Scientist: The target is 3-dehydroquinate dehydratase, with this sequence: MPRSLANAPIMILNGPNLNLLGQRQPEIYGSDTLADVEALCVKAAAAHGGTVDFRQSNHEGELVDWIHEARLNHCGIVINPAAYSHTSVAILDALNTCDGLPVVEVHISNIHQREPFRHHSYVSQRADGVVAGCGVQGYVFGVERIAALAGAGSARA

The starting design is a 65-residue minibinder: SSDEEELAKLLNKVFKEYAPDKTVIIIGNNPDPKSPDYEAAIRFSDGTTYYIKKDKDGKFKLIKE

This is the structural model for those sequences.
């Protein structure tokens, strides 16, 4: 059977330093913790009868390995790559192996209003959607986009 | 909370109209907690645009441009 929310979780990936969400720069990222974000994602997926697989790593290679896992076992990826958005061809290339898998990129802040080096994201070159500047609610929007795309006969052209 | 559930249902309906061959970009004024009133704009690759706004009662609405 093709993978959908009914039979496979959404992989939700969080890049470096997001384990400190809620503890630093609340004027930029707000006060919600990564555990709060996970709870929002669980609730959003459950509304569609689905589940999430929610992970964080500071290590680029671990994020790559988890993308490979999602390639085989998950119905879509919501990814906040954090700093690796702007530097990681490795993450872009890993996402490019996921033919037909929906991918949504999330940034808590509006990266286009920040330093020039944040204005470009490698991940956006593959992502089926980008959500920036919506705070932690952006993850929920990502889950909603995956839910709309999953199970749709979803080989990408 | 019921308003948030209604927004999620409306977003899901809109997103189902735009198959995988349409990318979506959502840009908001958050996460700066001090940012004023503007909630977000949703733009699809065909140029279709919606706005997420709160009405005077604090309920989220999705308004098509």

Where do they meet?

Colleague: The binder's first strand pairs with the target's backbone from D128 to A132, while its first helix lies against the target helix carrying F141, E144, R145 and A148. All the structures and outcomes here are computed predictions, not assay results.

Scientist: What does V24K do, in the binder's first strand?

Colleague: The model makes that variant far less likely to bind. Valine packs against target R145, and its backbone hydrogen-bonds to the backbone of target D128 and V130. With lysine there is no reliable pose, perhaps because a long, positive side chain sits badly beside arginine. Valine stays.

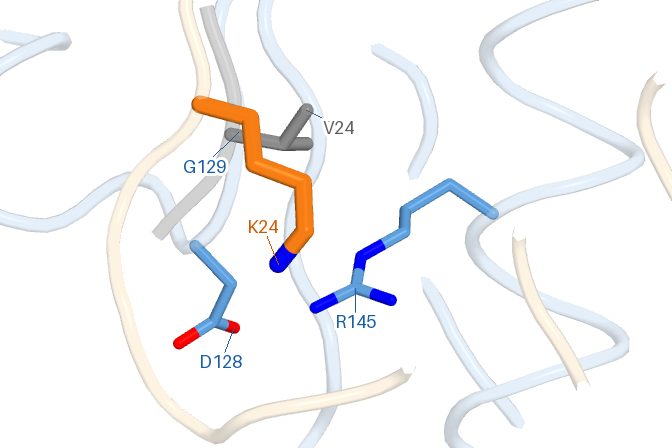
V24K with target D128, G129 and R145, showing the old side chain in gray, the new one in orange and target residues in blue. Dashes in these pictures mark polar contacts in a single prediction; some don't hold up in repeat predictions, and the text doesn't count them.

Scientist: And tryptophan there, V24W?

Colleague: Binding is predicted to be less likely, so valine stays again. Tryptophan is hydrophobic too, yet the model cannot place the binder with confidence. Its large rings may not fit between the paired strands and target R145.

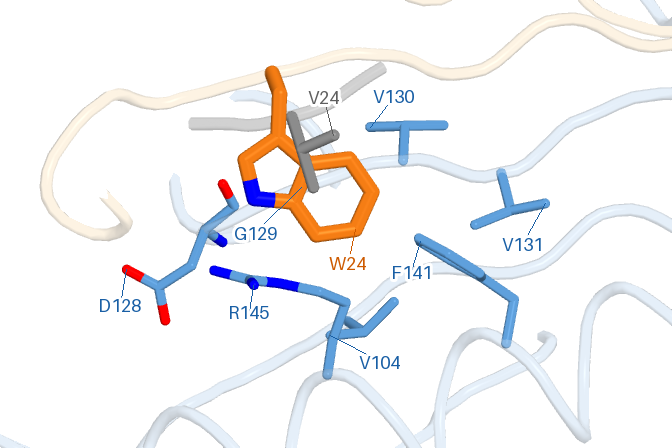
V24W among target residues including D128, V130, F141 and R145.

Scientist: What about T23K, in the loop just before that strand?

Colleague: That variant is more likely to bind, by the model, and becomes the best design so far. Threonine only grazes target A127 and D128. Lysine rests against D128 and hydrogen-bonds to the backbone of target S124 and A127, so its reach and amino group probably help. Elsewhere, binder E4 gains a backbone hydrogen bond to target Q137, while binder N12, K16 and I52 lose packing contacts.

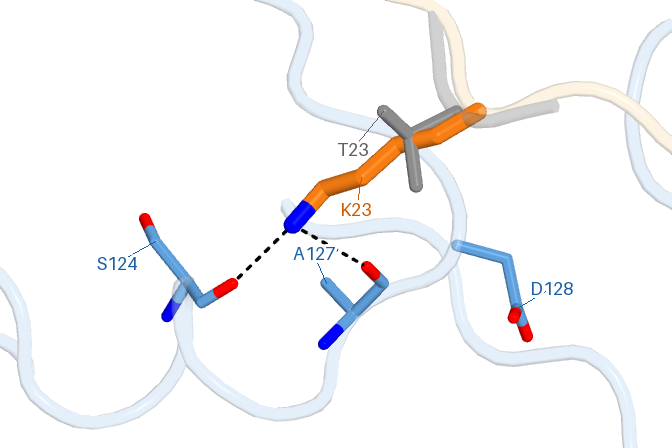
T23K with target S124, A127 and D128.

Scientist: Building on that, how does L7H fare in the first helix?

Colleague: It lowers the predicted chance of binding, and leucine is retained. Both side chains lie against target Q137 and F141, so the contacts alone don't explain it. The more polar histidine may be a poorer partner for the phenylalanine ring.

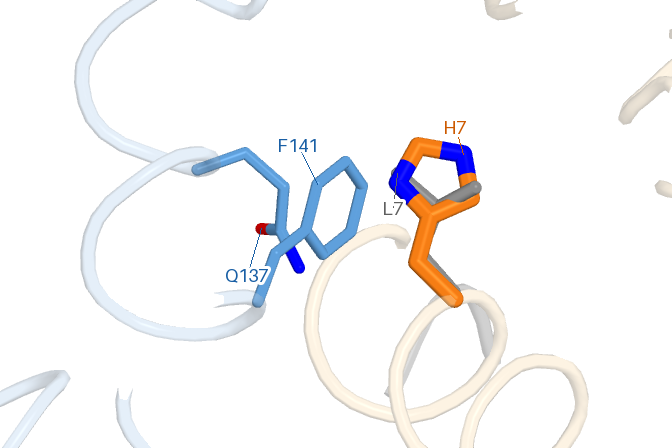
L7H beside target Q137 and F141.

Scientist: Further along that helix, what happens with F15A?

Colleague: The design becomes much less likely to bind in the model, and the mutation is dropped. Phenylalanine spans target E144, R145 and A148, whereas the alanine variant has no dependable pose. A methyl group presumably cannot cover the nonpolar parts of those side chains as the ring does.

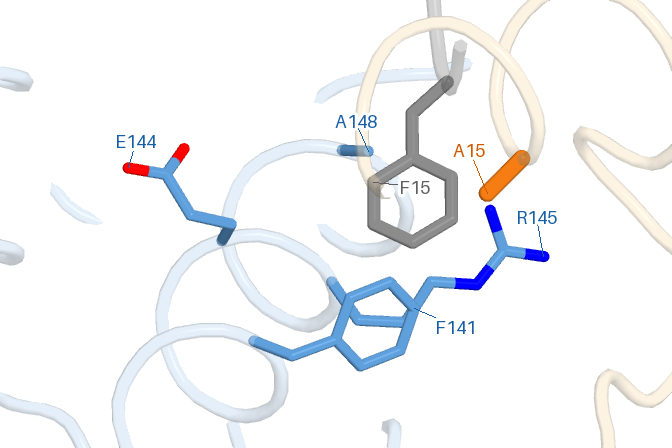
F15A with target F141, E144, R145 and A148.

Scientist: And G28I, in the first strand?

Colleague: Predicted binding is far less likely, so glycine remains. Its backbone pairs with that of target A132, and with isoleucine the model finds no convincing arrangement. A branched side chain may crowd a spot where the chains approach closely.

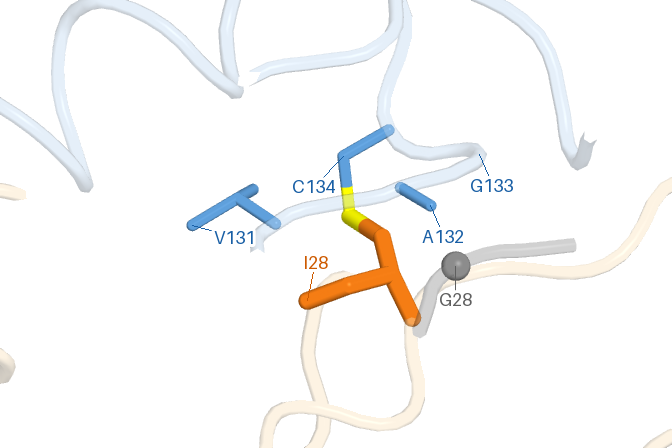
G28I alongside target V131, A132, G133 and C134.

Scientist: Back at binder position 24, what does V24Y give?

Colleague: A variant much less likely to bind, by the model, which is set aside. Valine's strand pairing and contact with target R145 give way to an uncertain pose. Lysine, tryptophan and tyrosine are all larger and lack valine's strand-favoring beta branch, so size and shape offer a shared explanation.

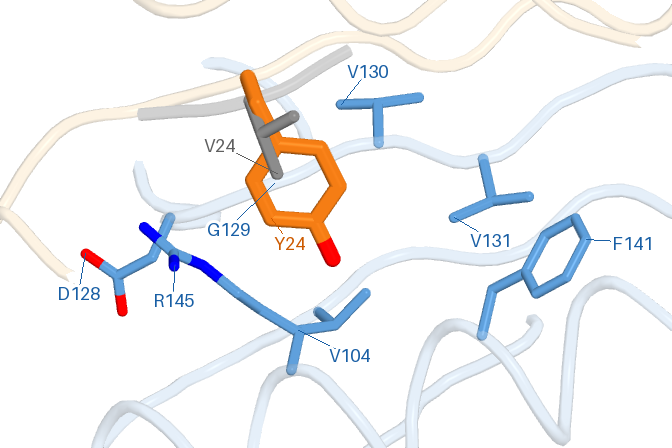
V24Y among target residues including D128, V130, F141 and R145.

Scientist: How about K22Q, in the preceding loop?

Colleague: The model rates it more likely to bind, making it the best design so far. Either residue makes a backbone hydrogen bond to target R145, but glutamine removes a positive charge near that arginine, which may ease repulsion. Binder G28 also gains a backbone hydrogen bond to target N110, and binder I52 meets target F141 again.

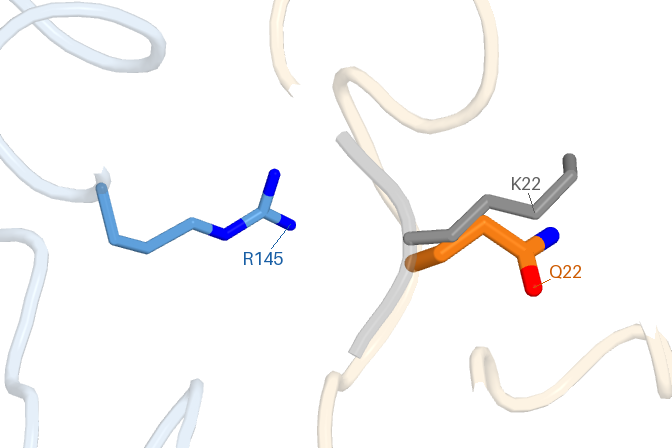
K22Q next to target R145.

Scientist: What comes of A8K, in the first helix?

Colleague: The computed likelihood of binding falls sharply, so alanine stays. It sits against target E144. Lysine touches target V140 as well, but binder E5, G28 and I52 lose their respective contacts with target K43, N110 and F141. Although its charge complements glutamate, its bulk may shift the helix.

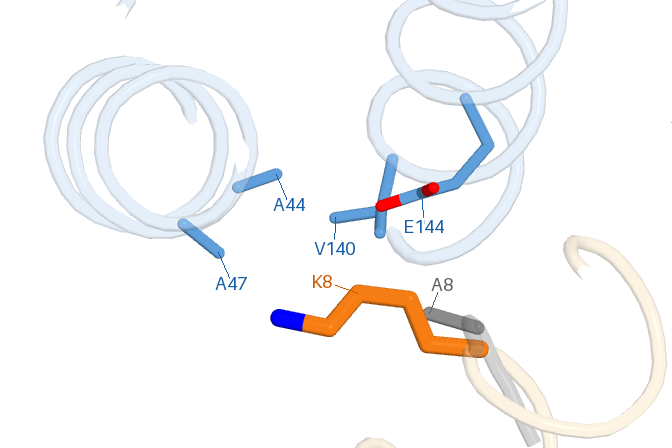
A8K with target A44, A47, V140 and E144.

Scientist: And E4S, a turn earlier?

Colleague: This one is predicted to be more likely to bind, and is carried forward. Glutamate leans on target Q137, while serine hydrogen-bonds to it through both backbone and side chain. A short hydroxyl side chain seems well suited to that amide. Binder L7 also gains packing against target Q137, though the contacts from binder G28 to target N110 and binder I52 to target F141 disappear.

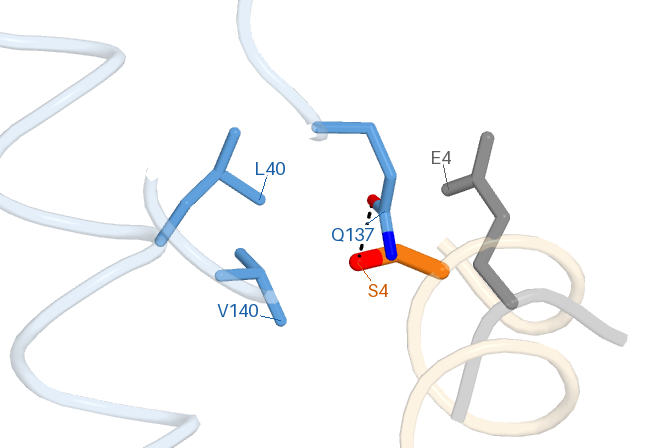
E4S with target L40, Q137 and V140.

Scientist: With that serine in place, what does A8H do?

Colleague: It leaves the design far less likely to bind, according to the model, and is not kept. Histidine retains alanine's contact with target E144, adds a hydrogen bond to it, and reaches target A47 and H48. However, binder S4 loses its backbone bond to target Q137, binder E5 its packing with target K43, and binder N12 its hydrogen bond to target E144. As with lysine, extra bulk appears to unsettle neighboring contacts.

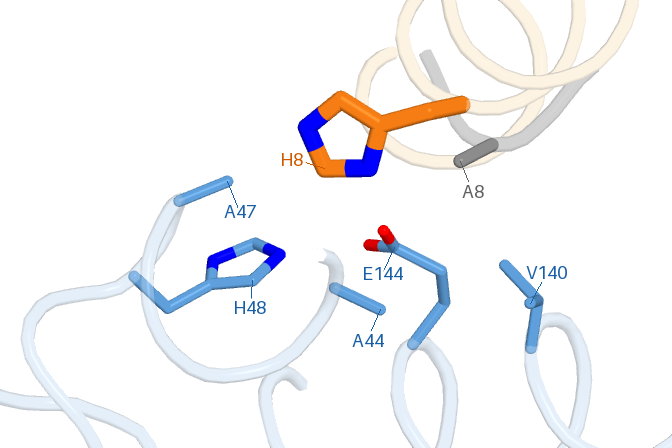
A8H with target A44, A47, H48, V140 and E144.

Scientist: What about adding a hydroxyl with F15Y?

Colleague: By the model, binding is less likely, so phenylalanine stays. Tyrosine covers the same target residues, E144, R145 and A148, and hydrogen-bonds to the backbone of target F141, a residue binder I52 also touches again. Those gains don't explain the result, though burying a hydroxyl may cost more than its bond repays.

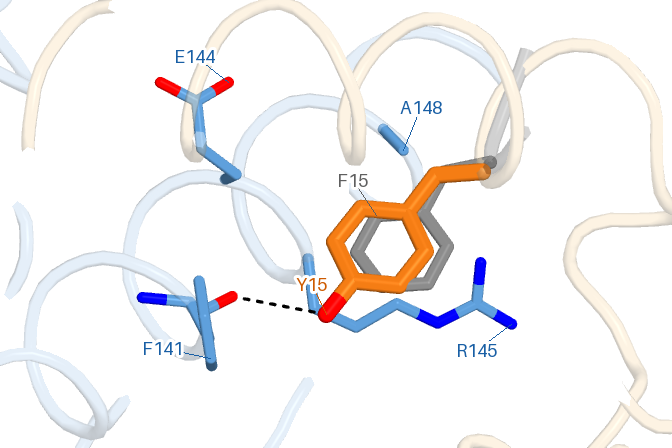
F15Y with target F141, E144, R145 and A148.

Scientist: And N30S, in the loop after the first strand?

Colleague: The predicted chance of binding is about the same, and asparagine is retained. It only brushes target N110 and G133, and serine just brushes N110, so neither seems to contribute much.

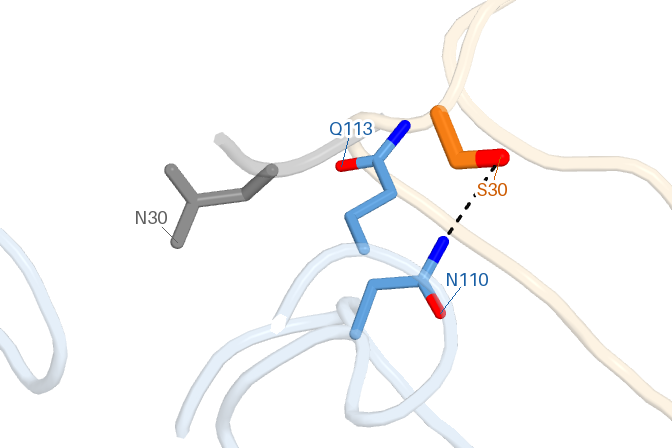
N30S near target N110 and Q113, with the old binder laid onto the new pose.

Scientist: How does I25F fare, within that strand?

Colleague: It is about as likely to bind as the best design so far, by the model, and isn't adopted. Isoleucine hardly reaches target V130, while phenylalanine packs against it, with no evident benefit.

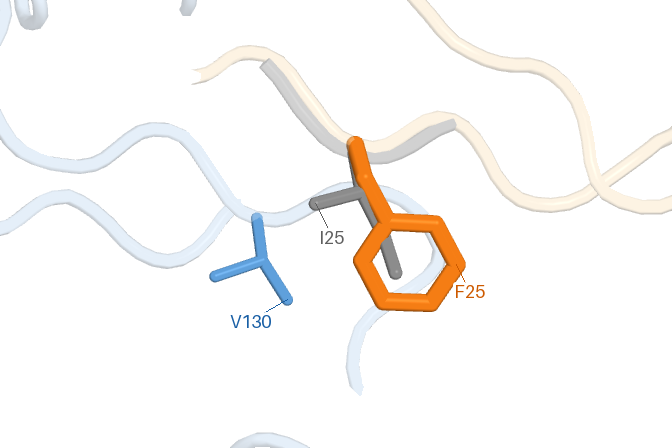
I25F beside target V130.

Scientist: What does E39S do, in the second strand?

Colleague: It raises the modelled likelihood of binding and joins the best design so far. Neither residue keeps a consistent contact with the target, so the interface offers no explanation. An indirect effect on the binder's fold or charge is possible.

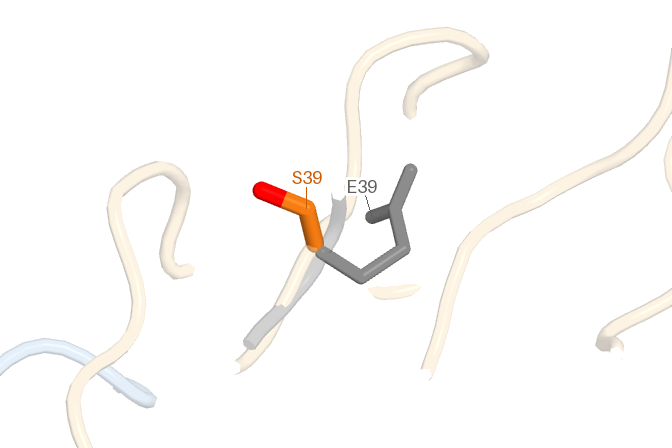
E39S, with no target residue close enough to be drawn.

Scientist: And L11M, in the first helix?

Colleague: The model finds this variant more likely to bind, so methionine is kept. Leucine packs against target F141, and methionine holds that contact while extending to target E144. Its longer, flexible side chain probably follows this surface more closely.

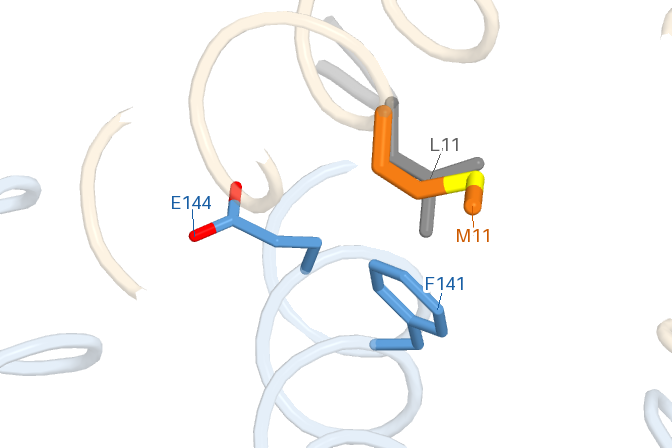
L11M with target F141 and E144.

Scientist: Which design is best overall?

Colleague: The one combining E4S, L11M, K22Q, T23K and E39S. By the model, it is far more likely to bind than the starting design, and its interface is confidently predicted.

Its sequence is: SSDSEELAKLMNKVFKEYAPDQKVIIIGNNPDPKSPDYSAAIRFSDGTTYYIKKDKDGKFKLIKE

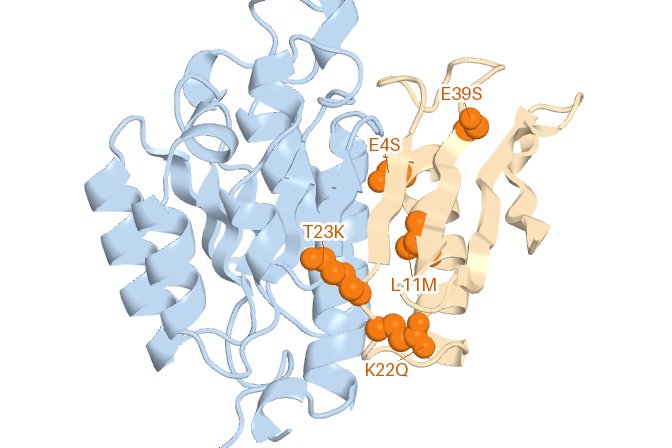
The whole final complex, with the target pale blue, the binder pale orange and side chains that differ from the start as orange spheres.

Scientist: So what does this target want from a binder?

Colleague: The predictions favor a paired strand beside a closely fitting helix. In the strand, binder V24, I26 and G28 bond to the backbone of target D128, V130 and A132. Compact valine and glycine are preferred at their positions, while hydrophobic binder I26 meets target V131 and F141.

In the binder's helix, they favor small A8 and nonpolar L7, M11 and F15, together covering target F141, E144, R145 and A148. Polar contacts surround these: binder S4 and N12 hydrogen-bond to target Q137 and E144 respectively, and binder E5 forms a salt bridge with target K43. In the binder's loop, neutral Q22 is favored near target R145, with K23 reaching the backbone of target S124 and A127.

The predictions argue against larger side chains at binder positions 8, 24 and 28, histidine at 7, and removing or hydroxylating the ring at 15, even where such a mutation adds a hydrogen bond.